# Mutating a nanobody against a LuxR family regulator

The target is a LuxR family transcriptional regulator from Pseudomonadota.

Target sequence, possibly a single domain: MLGPGVDKGDLPKFTKRELDVLSWTSQGKTAWEVSVILGMSEKTVNFHLGNAMRKLGVTSKHQAVLKCVAAGLL

Starting nanobody, numbered sequentially along the chain: QVQLQESGGGLVQPGGSLRLSCAASGSIFSSPFAGWYRQVPGKERELVATILDSGITYFADSARGRFTISRGNAKNTVYLQMNNLKPEDTAVYYCWSLKGSYRARPTWGQGTQVTVSS

Predicted starting complex, target first:
Amino acid sequence: MLGPGVDKGDLPKFTKRELDVLSWTSQGKTAWEVSVILGMSEKTVNFHLGNAMRKLGVTSKHQAVLKCVAAGLL
Amino acid sequence: QVQLQESGGGLVQPGGSLRLSCAASGSIFSSPFAGWYRQVPGKERELVATILDSGITYFADSARGRFTISRGNAKNTVYLQMNNLKPEDTAVYYCWSLKGSYRARPTWGQGTQVTVSS
């Protein structure tokens, strides 16, 4: 159940790659582990995570995950 | 060192199925990551599926919904079940495994050819 005043509609639009990276990051996987799982370079994982963080207006992956979990996306 | 050997490739008609096997000289489940890549000549290898030692799986978009990945009872085998095969699935399929140490290099099999043609 989403908390008061937060839902998926309040989040920016993420690309498919950004969602994949956020999802695995929320499960505690490191960028290297995410790179292995998704079949992309660690640099590419960090690029997608950085873009997601920029869209969310946050400065850490922890904050990004928290915002997405609070909105029920993750 | 773990050695990987694929089998189960072959010629199949569109819509058909194949089951690929990857046999390891050691326990493949002792590696936290294993899976399948494929390569079309002239192109880079692309991920097909990953299976973690926890049993959690990931599939590339081209495979999702049509392929499944599993481990055998003996923990030395990884399978790729490919259903509803299409001509674009034609490729050499490689099994791989990867130890969990940071930036470890994957172990690759020799590859098995899958050809989907009428």
């Amino acid at each position: 159940m989403l908390g008061p005043g937060v839902d998926k509609g309040d989040l920016p639009k993420f690309t498919k790659r950004e969602l994949d990276v956020l999802s695995w990051t929320s499960q505690g996987k490191t960028a290297w582990e995410v790179s292995v799982i998704l079949g992309m370079s660690e640099k590419t994982v960090n690029f997608h995570l950085g873009n997601a963080m920029r869209k969310l207006g946050v400065t850490s992956k922890h904050q990004a995950v928290l915002k997405c979990v609070a909105a029920g996306l993750l | 060192q773990v050695q990987l050997q694929e089998s189960g490739g072959g010629l199949v008609q569109p819509g058909g199925s194949l089951r690929l096997s990857c046999a390891a000289s050691g326990s493949i489940f002792s590696s936290p990551f294993a899976g399948w890549y494929r390569q079309v000549p002239g192109k880079e290898r692309e991920l097909v599926a990953t299976i973690l030692d926890s049993g959690i799986t990931y599939f590339a978009d081209s495979a999702r919904g049509r392929f499944t990945i599993s481990r055998g009872n003996a923990k030395n085998t990884v399978y790729l079940q490919m259903n509803n095969l299409k001509p674009e699935d034609t490729a050499v399929y490689y099994c791989w495994s990867l130890k969990g140490s940071y930036r470890a290099r994957p172990t690759w099999g020799q590859g098995t050819q899958v050809t989907v043609s009428s």

Every structure and binding outcome here is computed rather than measured.

## Round 1

Problem: Which way does affinity move with Phe33→Ile in the binder's CDR1?

Solution: Downward, in the prediction. Phe33 lies against target Trp32, Glu33, Val36 and Ile37, whereas the isoleucine variant cannot be placed with confidence. A flat ring probably covers this stretch of helix better than a smaller, branched side chain. The starting design remains the incumbent, the best so far and the base for further mutations.

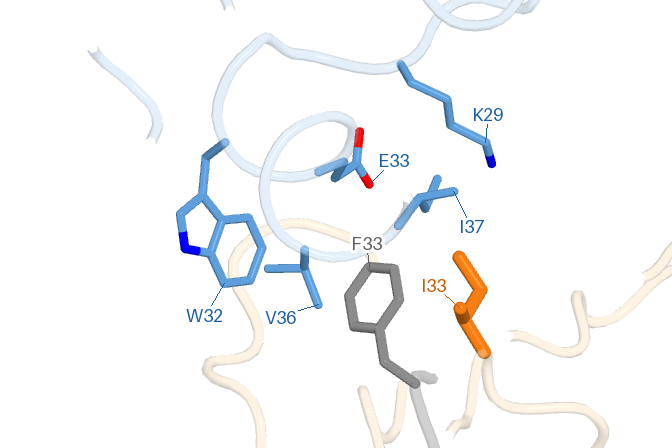
Phe33→Ile, with the old side chain in gray, the new one in orange, and target residues including Trp32, Val36 and Ile37 in blue. Only one of the repeated predictions is pictured each time, with dashes for its possible hydrogen bonds; some don't hold up in repeat predictions, and the text doesn't count them.

## Round 2

Problem: Does Ile56→Leu + Leu98→Ile lose or gain affinity relative to the incumbent?

Solution: It gains a great deal of predicted affinity and becomes the incumbent. Binder position 56 in CDR2 still meets target Trp24, and position 98 in CDR3 still meets target Trp32 and Val36. Nearby, binder Arg103 gains contact with target Trp32 and a salt bridge to target Glu42, which loses its hydrogen bond to binder Tyr102. Subtle changes of shape may let CDR3 settle differently, but neither mutation can be credited alone.

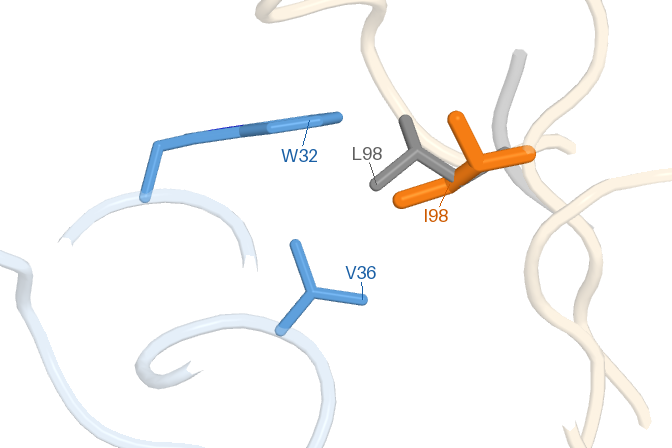
Leu98→Ile beside target Trp32 and Val36.

## Round 3

Problem: Will Tyr58→Ile let the binder engage the target more strongly?

Solution: No, it is predicted to engage far less strongly. In CDR2, Tyr58 hydrogen-bonds to target Arg17 and Asp20 and rests against Ile37 and Leu38. The variant has no reliable placement, plausibly because isoleucine lacks both the hydroxyl and the ring that suit this partly polar, partly greasy patch.

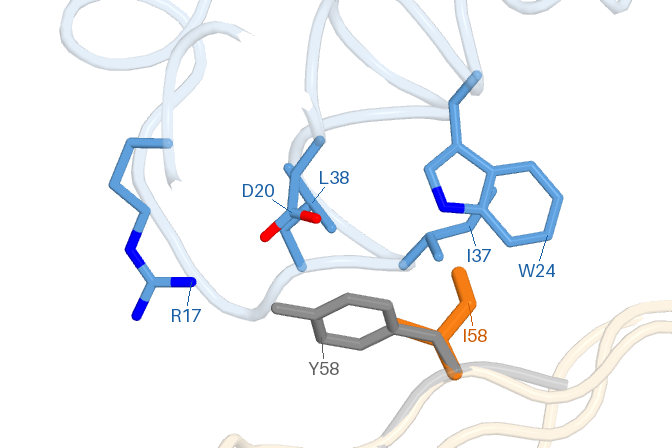
Tyr58→Ile overlaid on the earlier pose, near target Arg17, Asp20, Ile37 and Leu38.

## Round 4

Problem: Would Phe33→Tyr + Thr57→Trp give a better binder than the incumbent?

Solution: No, a worse one is predicted. Binder Tyr33 adds a hydrogen bond to target Glu33 but gives up contact with target Trp32. In CDR2, position 57 only grazes target Trp24 before and after, so the bulky tryptophan buys no extra packing. This round alone cannot assign the loss.

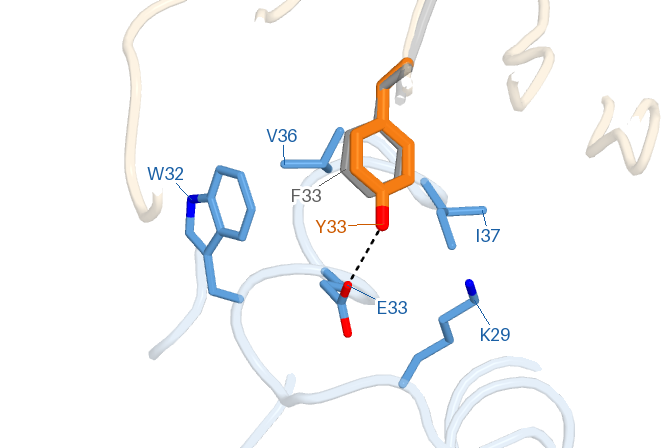
Phe33→Tyr among target Trp32, Glu33, Val36 and Ile37.

## Round 5

Problem: Does Phe33→Tyr alone raise, lower or preserve binding?

Solution: It roughly preserves predicted binding, and the incumbent stays. The ring again trades contact with target Trp32 for a hydrogen bond to target Glu33, while binder Tyr58 loses its bond to target Arg17. These changes seem to cancel, which points to Trp57 as the liability in round 4.

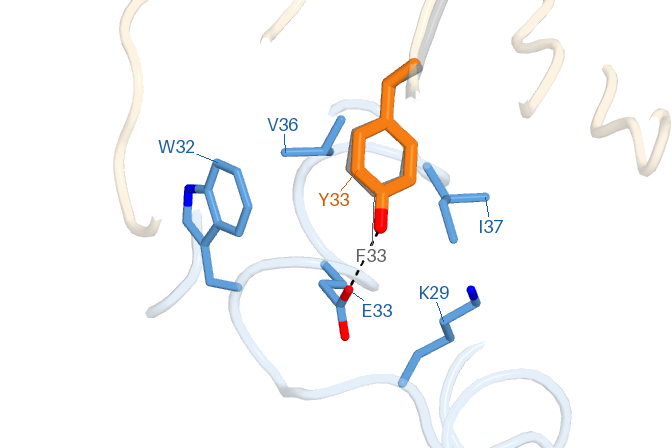
Phe33→Tyr with target Lys29, Trp32, Glu33, Val36 and Ile37.

## Round 6

Problem: How does Tyr58→Ile + Tyr102→Met alter recognition of the target?

Solution: Modelled recognition worsens sharply. The mutations remove the hydrogen-bonding ring at binder position 58 and a CDR3 ring that leans on target Trp32, and no dependable complex emerges. Ile58 is already very damaging alone, so little can be learned about Met102.

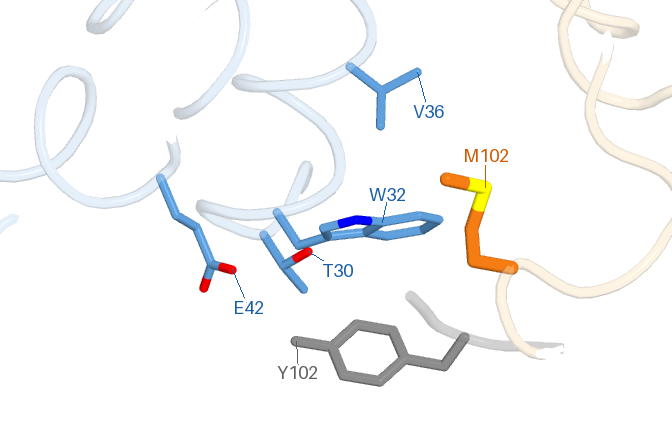
Tyr102→Met overlaid on the earlier pose, near target Trp32, Val36 and Glu42.

## Round 7

Problem: In which direction does Ile98→Tyr + Arg103→Leu move affinity?

Solution: Far downward, as computed. In the incumbent, Ile98 touches target Trp32 and Val36, and Arg103 pairs with target Glu42. Tyrosine may crowd the first site, and leucine cannot form a salt bridge. The variant's position is uncertain, and either mutation could be responsible.

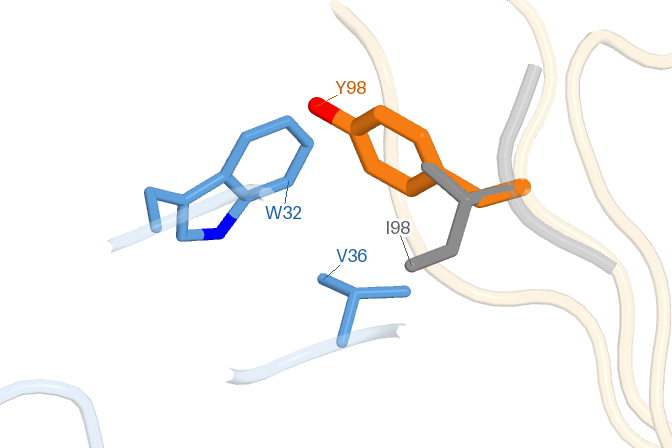
Ile98→Tyr overlaid on the earlier pose, beside target Trp32 and Val36.

## Round 8

Problem: Is affinity lost or gained with Leu52→Thr + Arg103→His?

Solution: Much predicted affinity is lost. In CDR2, Thr52 keeps leucine's contacts with target Trp24 and Ile37, though it offers less nonpolar surface. Binder His103 stays against target Trp32, but the salt bridge to target Glu42 becomes a hydrogen bond. The partners are unchanged, so the cost may lie in the quality of either interaction.

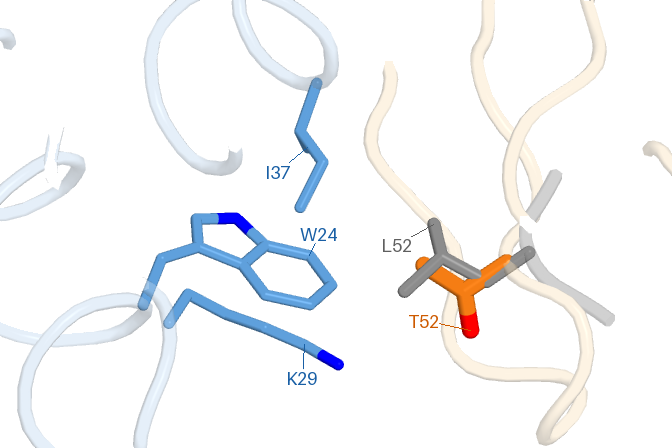
Leu52→Thr near target Trp24, Lys29 and Ile37.

## Round 9

Problem: Will Phe33→Leu + Tyr102→Trp make the binder hold the target more strongly?

Solution: No, far less strongly, according to the prediction. Both original rings touch target Trp32, and the variant finds no convincing fit. Losing the aromatic ring at binder position 33 echoes round 1, although the larger Trp102 may also contribute.

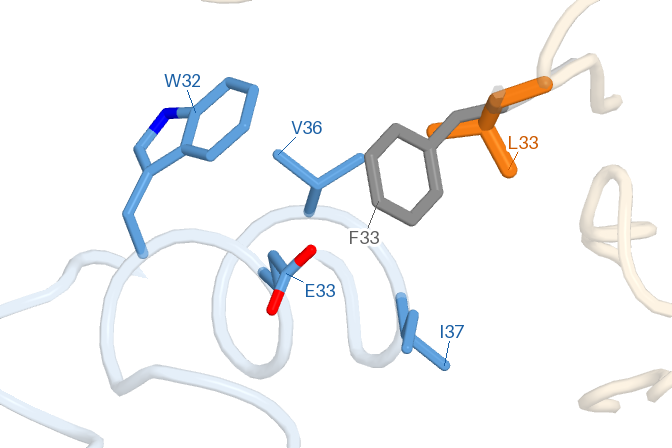
Phe33→Leu overlaid on the earlier pose, with target Trp32, Glu33, Val36 and Ile37.

## Round 10

Problem: Would ordering Phe33→Leu + Arg103→Lys deliver a better binder?

Solution: No, the expected result is a much worse binder, with no trustworthy bound structure. Lysine keeps the positive charge that pairs with target Glu42, so suspicion falls again on the loss of the ring against the target helix. Lysine also lacks arginine's flat end group, however, and the two effects are not separated.

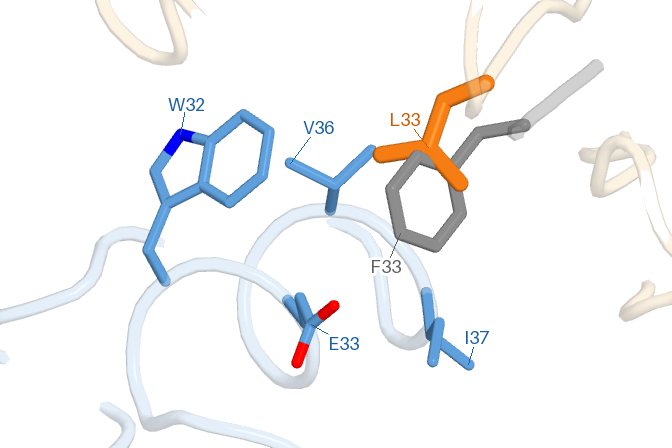
Phe33→Leu beside target Trp32, Glu33, Val36 and Ile37.

## Round 11

Problem: Is binding raised, lowered or preserved by Pro106→Tyr?

Solution: Predicted binding is greatly lowered. Pro106 in CDR3 has no consistent contact with the target, yet the variant cannot be positioned reliably. The contacts do not explain this result.

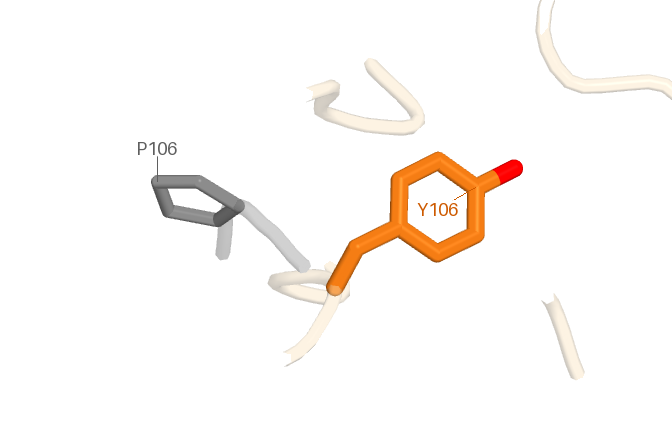
Pro106→Tyr overlaid on the earlier pose, with no target residue close enough to draw.

## Round 12

Problem: What does Tyr102→Arg do to recognition of the target?

Solution: Predicted recognition improves, and this variant becomes the incumbent. Binder Arg102 keeps tyrosine's contact with target Trp32 and adds a salt bridge to target Glu42, while binder Arg103 gives up both interactions. Arginine can lie along a ring and pair with an acid at once, and position 102 may be the better place from which to do so.

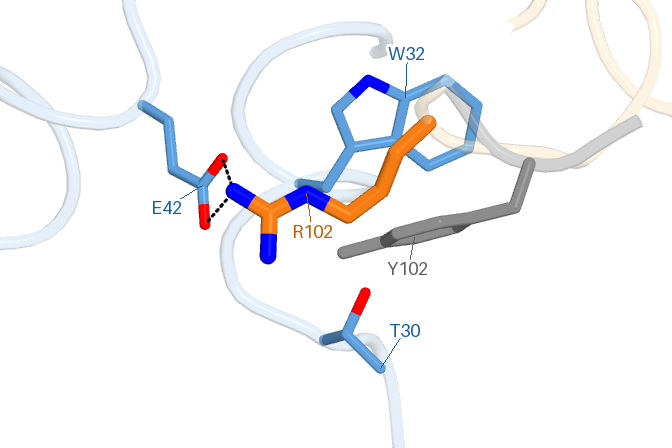
Tyr102→Arg near target Thr30, Trp32 and Glu42.

## Round 13

Problem: Where does affinity go with Leu52→Glu?

Solution: Steeply downward, in the prediction. Binder Leu52 sits against target Ile37, and with glutamate no clear binding arrangement emerges. The likely reason is the cost of drawing a charged group out of water and onto a nonpolar surface.

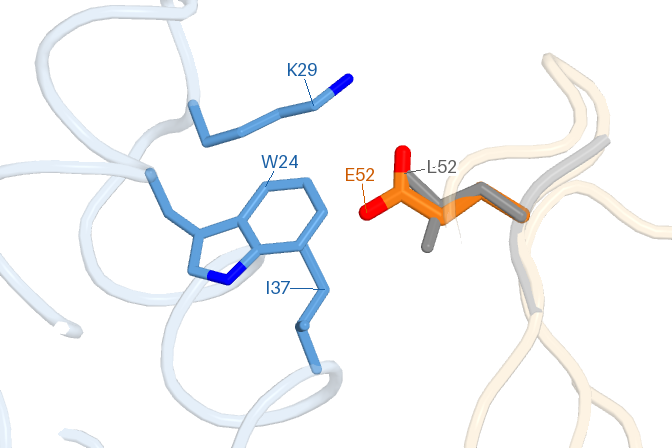
Leu52→Glu overlaid on the earlier pose, near target Trp24, Lys29 and Ile37.

## Round 14

Problem: Does Trp96→Phe + Arg102→Asn lose or gain affinity against the incumbent?

Solution: It loses heavily in computed affinity, and its placement is uncertain. In CDR3, phenylalanine shrinks the ring that meets target Val36, while short, neutral asparagine cannot reproduce the salt bridge to target Glu42. Either change could matter.

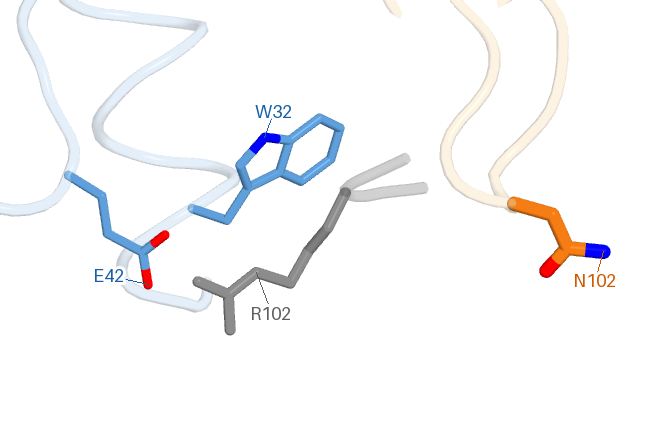
Arg102→Asn overlaid on the earlier pose, beside target Trp32 and Glu42.

## Round 15

Problem: Will Gly100→Ile + Ser101→Gly strengthen engagement of the target?

Solution: No, modelled engagement is far weaker. Both original CDR3 residues merely brush target Trp32, so lost contacts hardly explain why the variant has no settled fit. Glycine permits backbone angles that isoleucine resists, and moving it may distort the loop leading into binder Arg102.

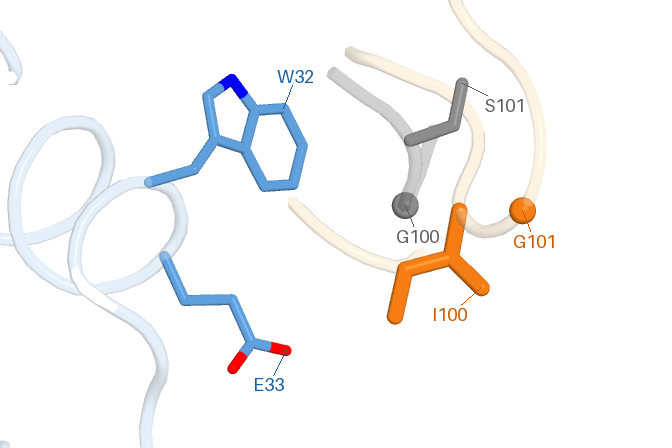
Gly100→Ile + Ser101→Gly near target Trp32 and Glu33.

## Round 16

Problem: Would Ile98→Asp + Arg102→Glu make a better binder?

Solution: No, a far worse one is predicted. Binder Asp98 only skims target Trp32, where isoleucine covers both Trp32 and Val36. Binder Glu102 still touches that tryptophan but puts a negative charge beside target Glu42. Elsewhere, binder Phe33 loses target Trp32 and binder Leu52 gains target Trp24. Charge repulsion and poorer packing probably both hurt.

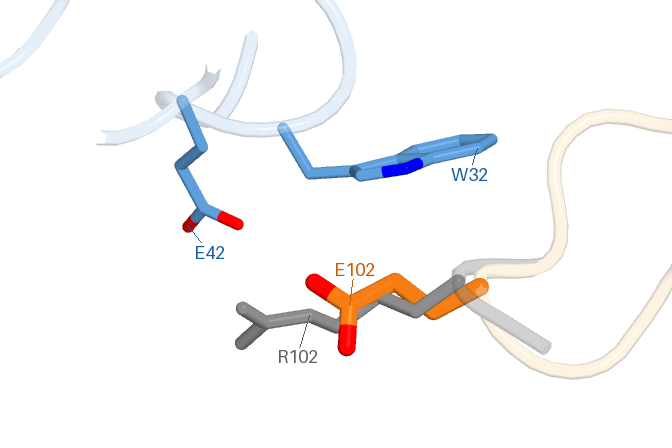
Arg102→Glu beside target Trp32 and Glu42.

## Round 17

Problem: Does Phe33→Trp + Arg102→Tyr raise, lower or preserve binding?

Solution: It lowers predicted binding markedly, leaving no reliable complex. Restoring binder Tyr102 undoes round 12 and removes the charge that pairs with target Glu42. The size of the drop suggests that binder Trp33 also fits poorly, perhaps being too bulky against target Val36 and Ile37.

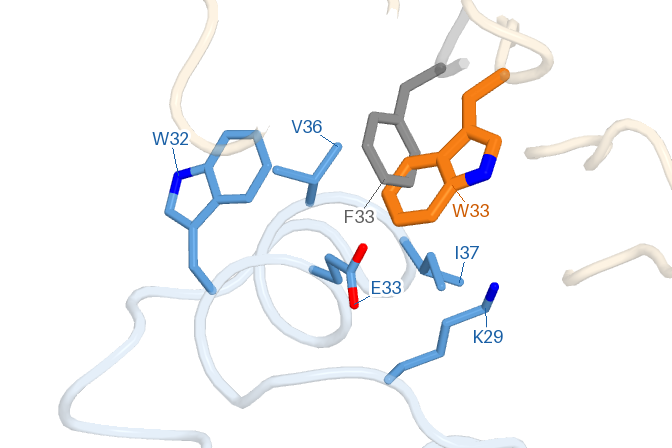
Phe33→Trp among target Trp32, Glu33, Val36 and Ile37.

## Round 18

Problem: How does recognition change with Leu52→Val + Arg102→Trp?

Solution: It worsens greatly in the prediction. Binder Val52 still reaches target Ile37, binder Trp102 still meets target Trp32, and framework Asp61 gains packing against target Lys16. The salt bridge to target Glu42 disappears, however. That is a plausible cause, though the shorter valine may share the blame.

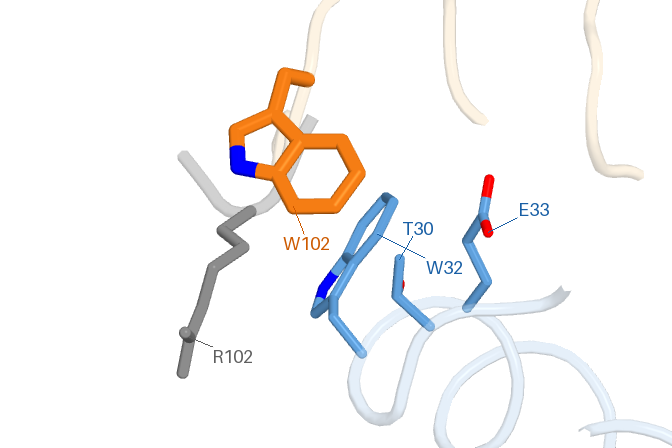
Arg102→Trp near target Thr30, Trp32 and Glu33, with the old binder overlaid on the new pose.

## Round 19

Problem: Which way does affinity move with Phe33→Tyr + Pro106→Tyr?

Solution: Upward, as predicted, making this the new incumbent. Binder Tyr33 exchanges contact with target Trp32 for a hydrogen bond to target Glu33, and the previously detached position 106 now grazes target Val36. Binder Leu52 and Asp61 gain packing against target Trp24 and Lys16, respectively.

Singly, on the earlier Tyr102 incumbent, Tyr33 is neutral and Tyr106 very harmful. The gain may therefore depend on their pairing, on Arg102, or on both, and the contacts do not settle which.

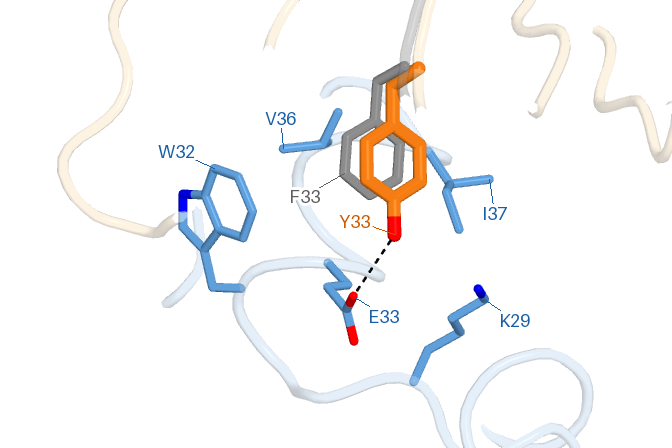
Phe33→Tyr beside target Trp32, Glu33, Val36 and Ile37.

## The resulting design

The best design overall comes from round 19 and carries Phe33→Tyr + Ile56→Leu + Leu98→Ile + Tyr102→Arg + Pro106→Tyr. It is predicted to bind far better than the start, with a confidently modelled interface.

Final sequence: QVQLQESGGGLVQPGGSLRLSCAASGSIFSSPYAGWYRQVPGKERELVATILDSGLTYFADSARGRFTISRGNAKNTVYLQMNNLKPEDTAVYYCWSIKGSRRARYTWGQGTQVTVSS

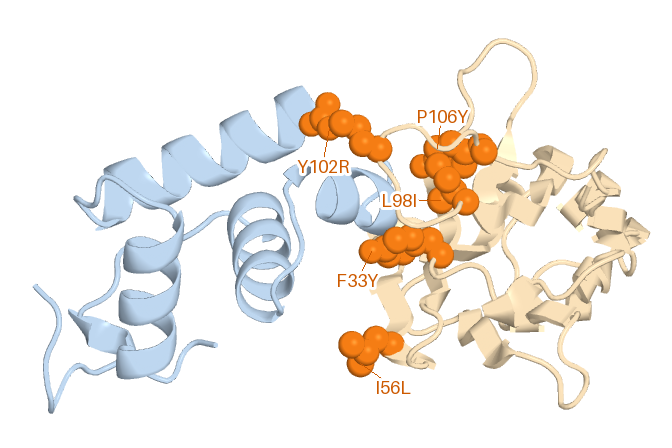
The whole final complex, with the target in pale blue, the binder in pale orange, and side chains that differ from the start as orange spheres.

## What this target wants from a binder

The predictions favor nonpolar cover over target Trp24, Trp32, Val36, Ile37 and Leu38. Binder Leu47, Leu52, Leu56, Trp96 and Ile98 supply it, with Leu56 and Ile98 supported as a pair. Binder position 33 does best with a six-membered aromatic ring, either phenylalanine or tyrosine.

Around that core, they favor matched polar partners. A CDR3 arginine, preferably at 102, lies against target Trp32 and pairs with target Glu42, while binder Tyr58 hydrogen-bonds to target Asp20. Binder Thr50 bonds to the backbone of target Ile37, and binder Asp61 pairs with target Lys16, though neither is tested by mutation.

The predictions disfavor isoleucine at binder positions 33 and 58 and glutamate at 52. Combined mutations also argue against acids at 98 and 102, tryptophan at 57, and moving the glycine at 100. Tyr106 is favored only in the company of Tyr33 and Arg102, so a mutation at the edge of the interface is best judged in the sequence that will carry it.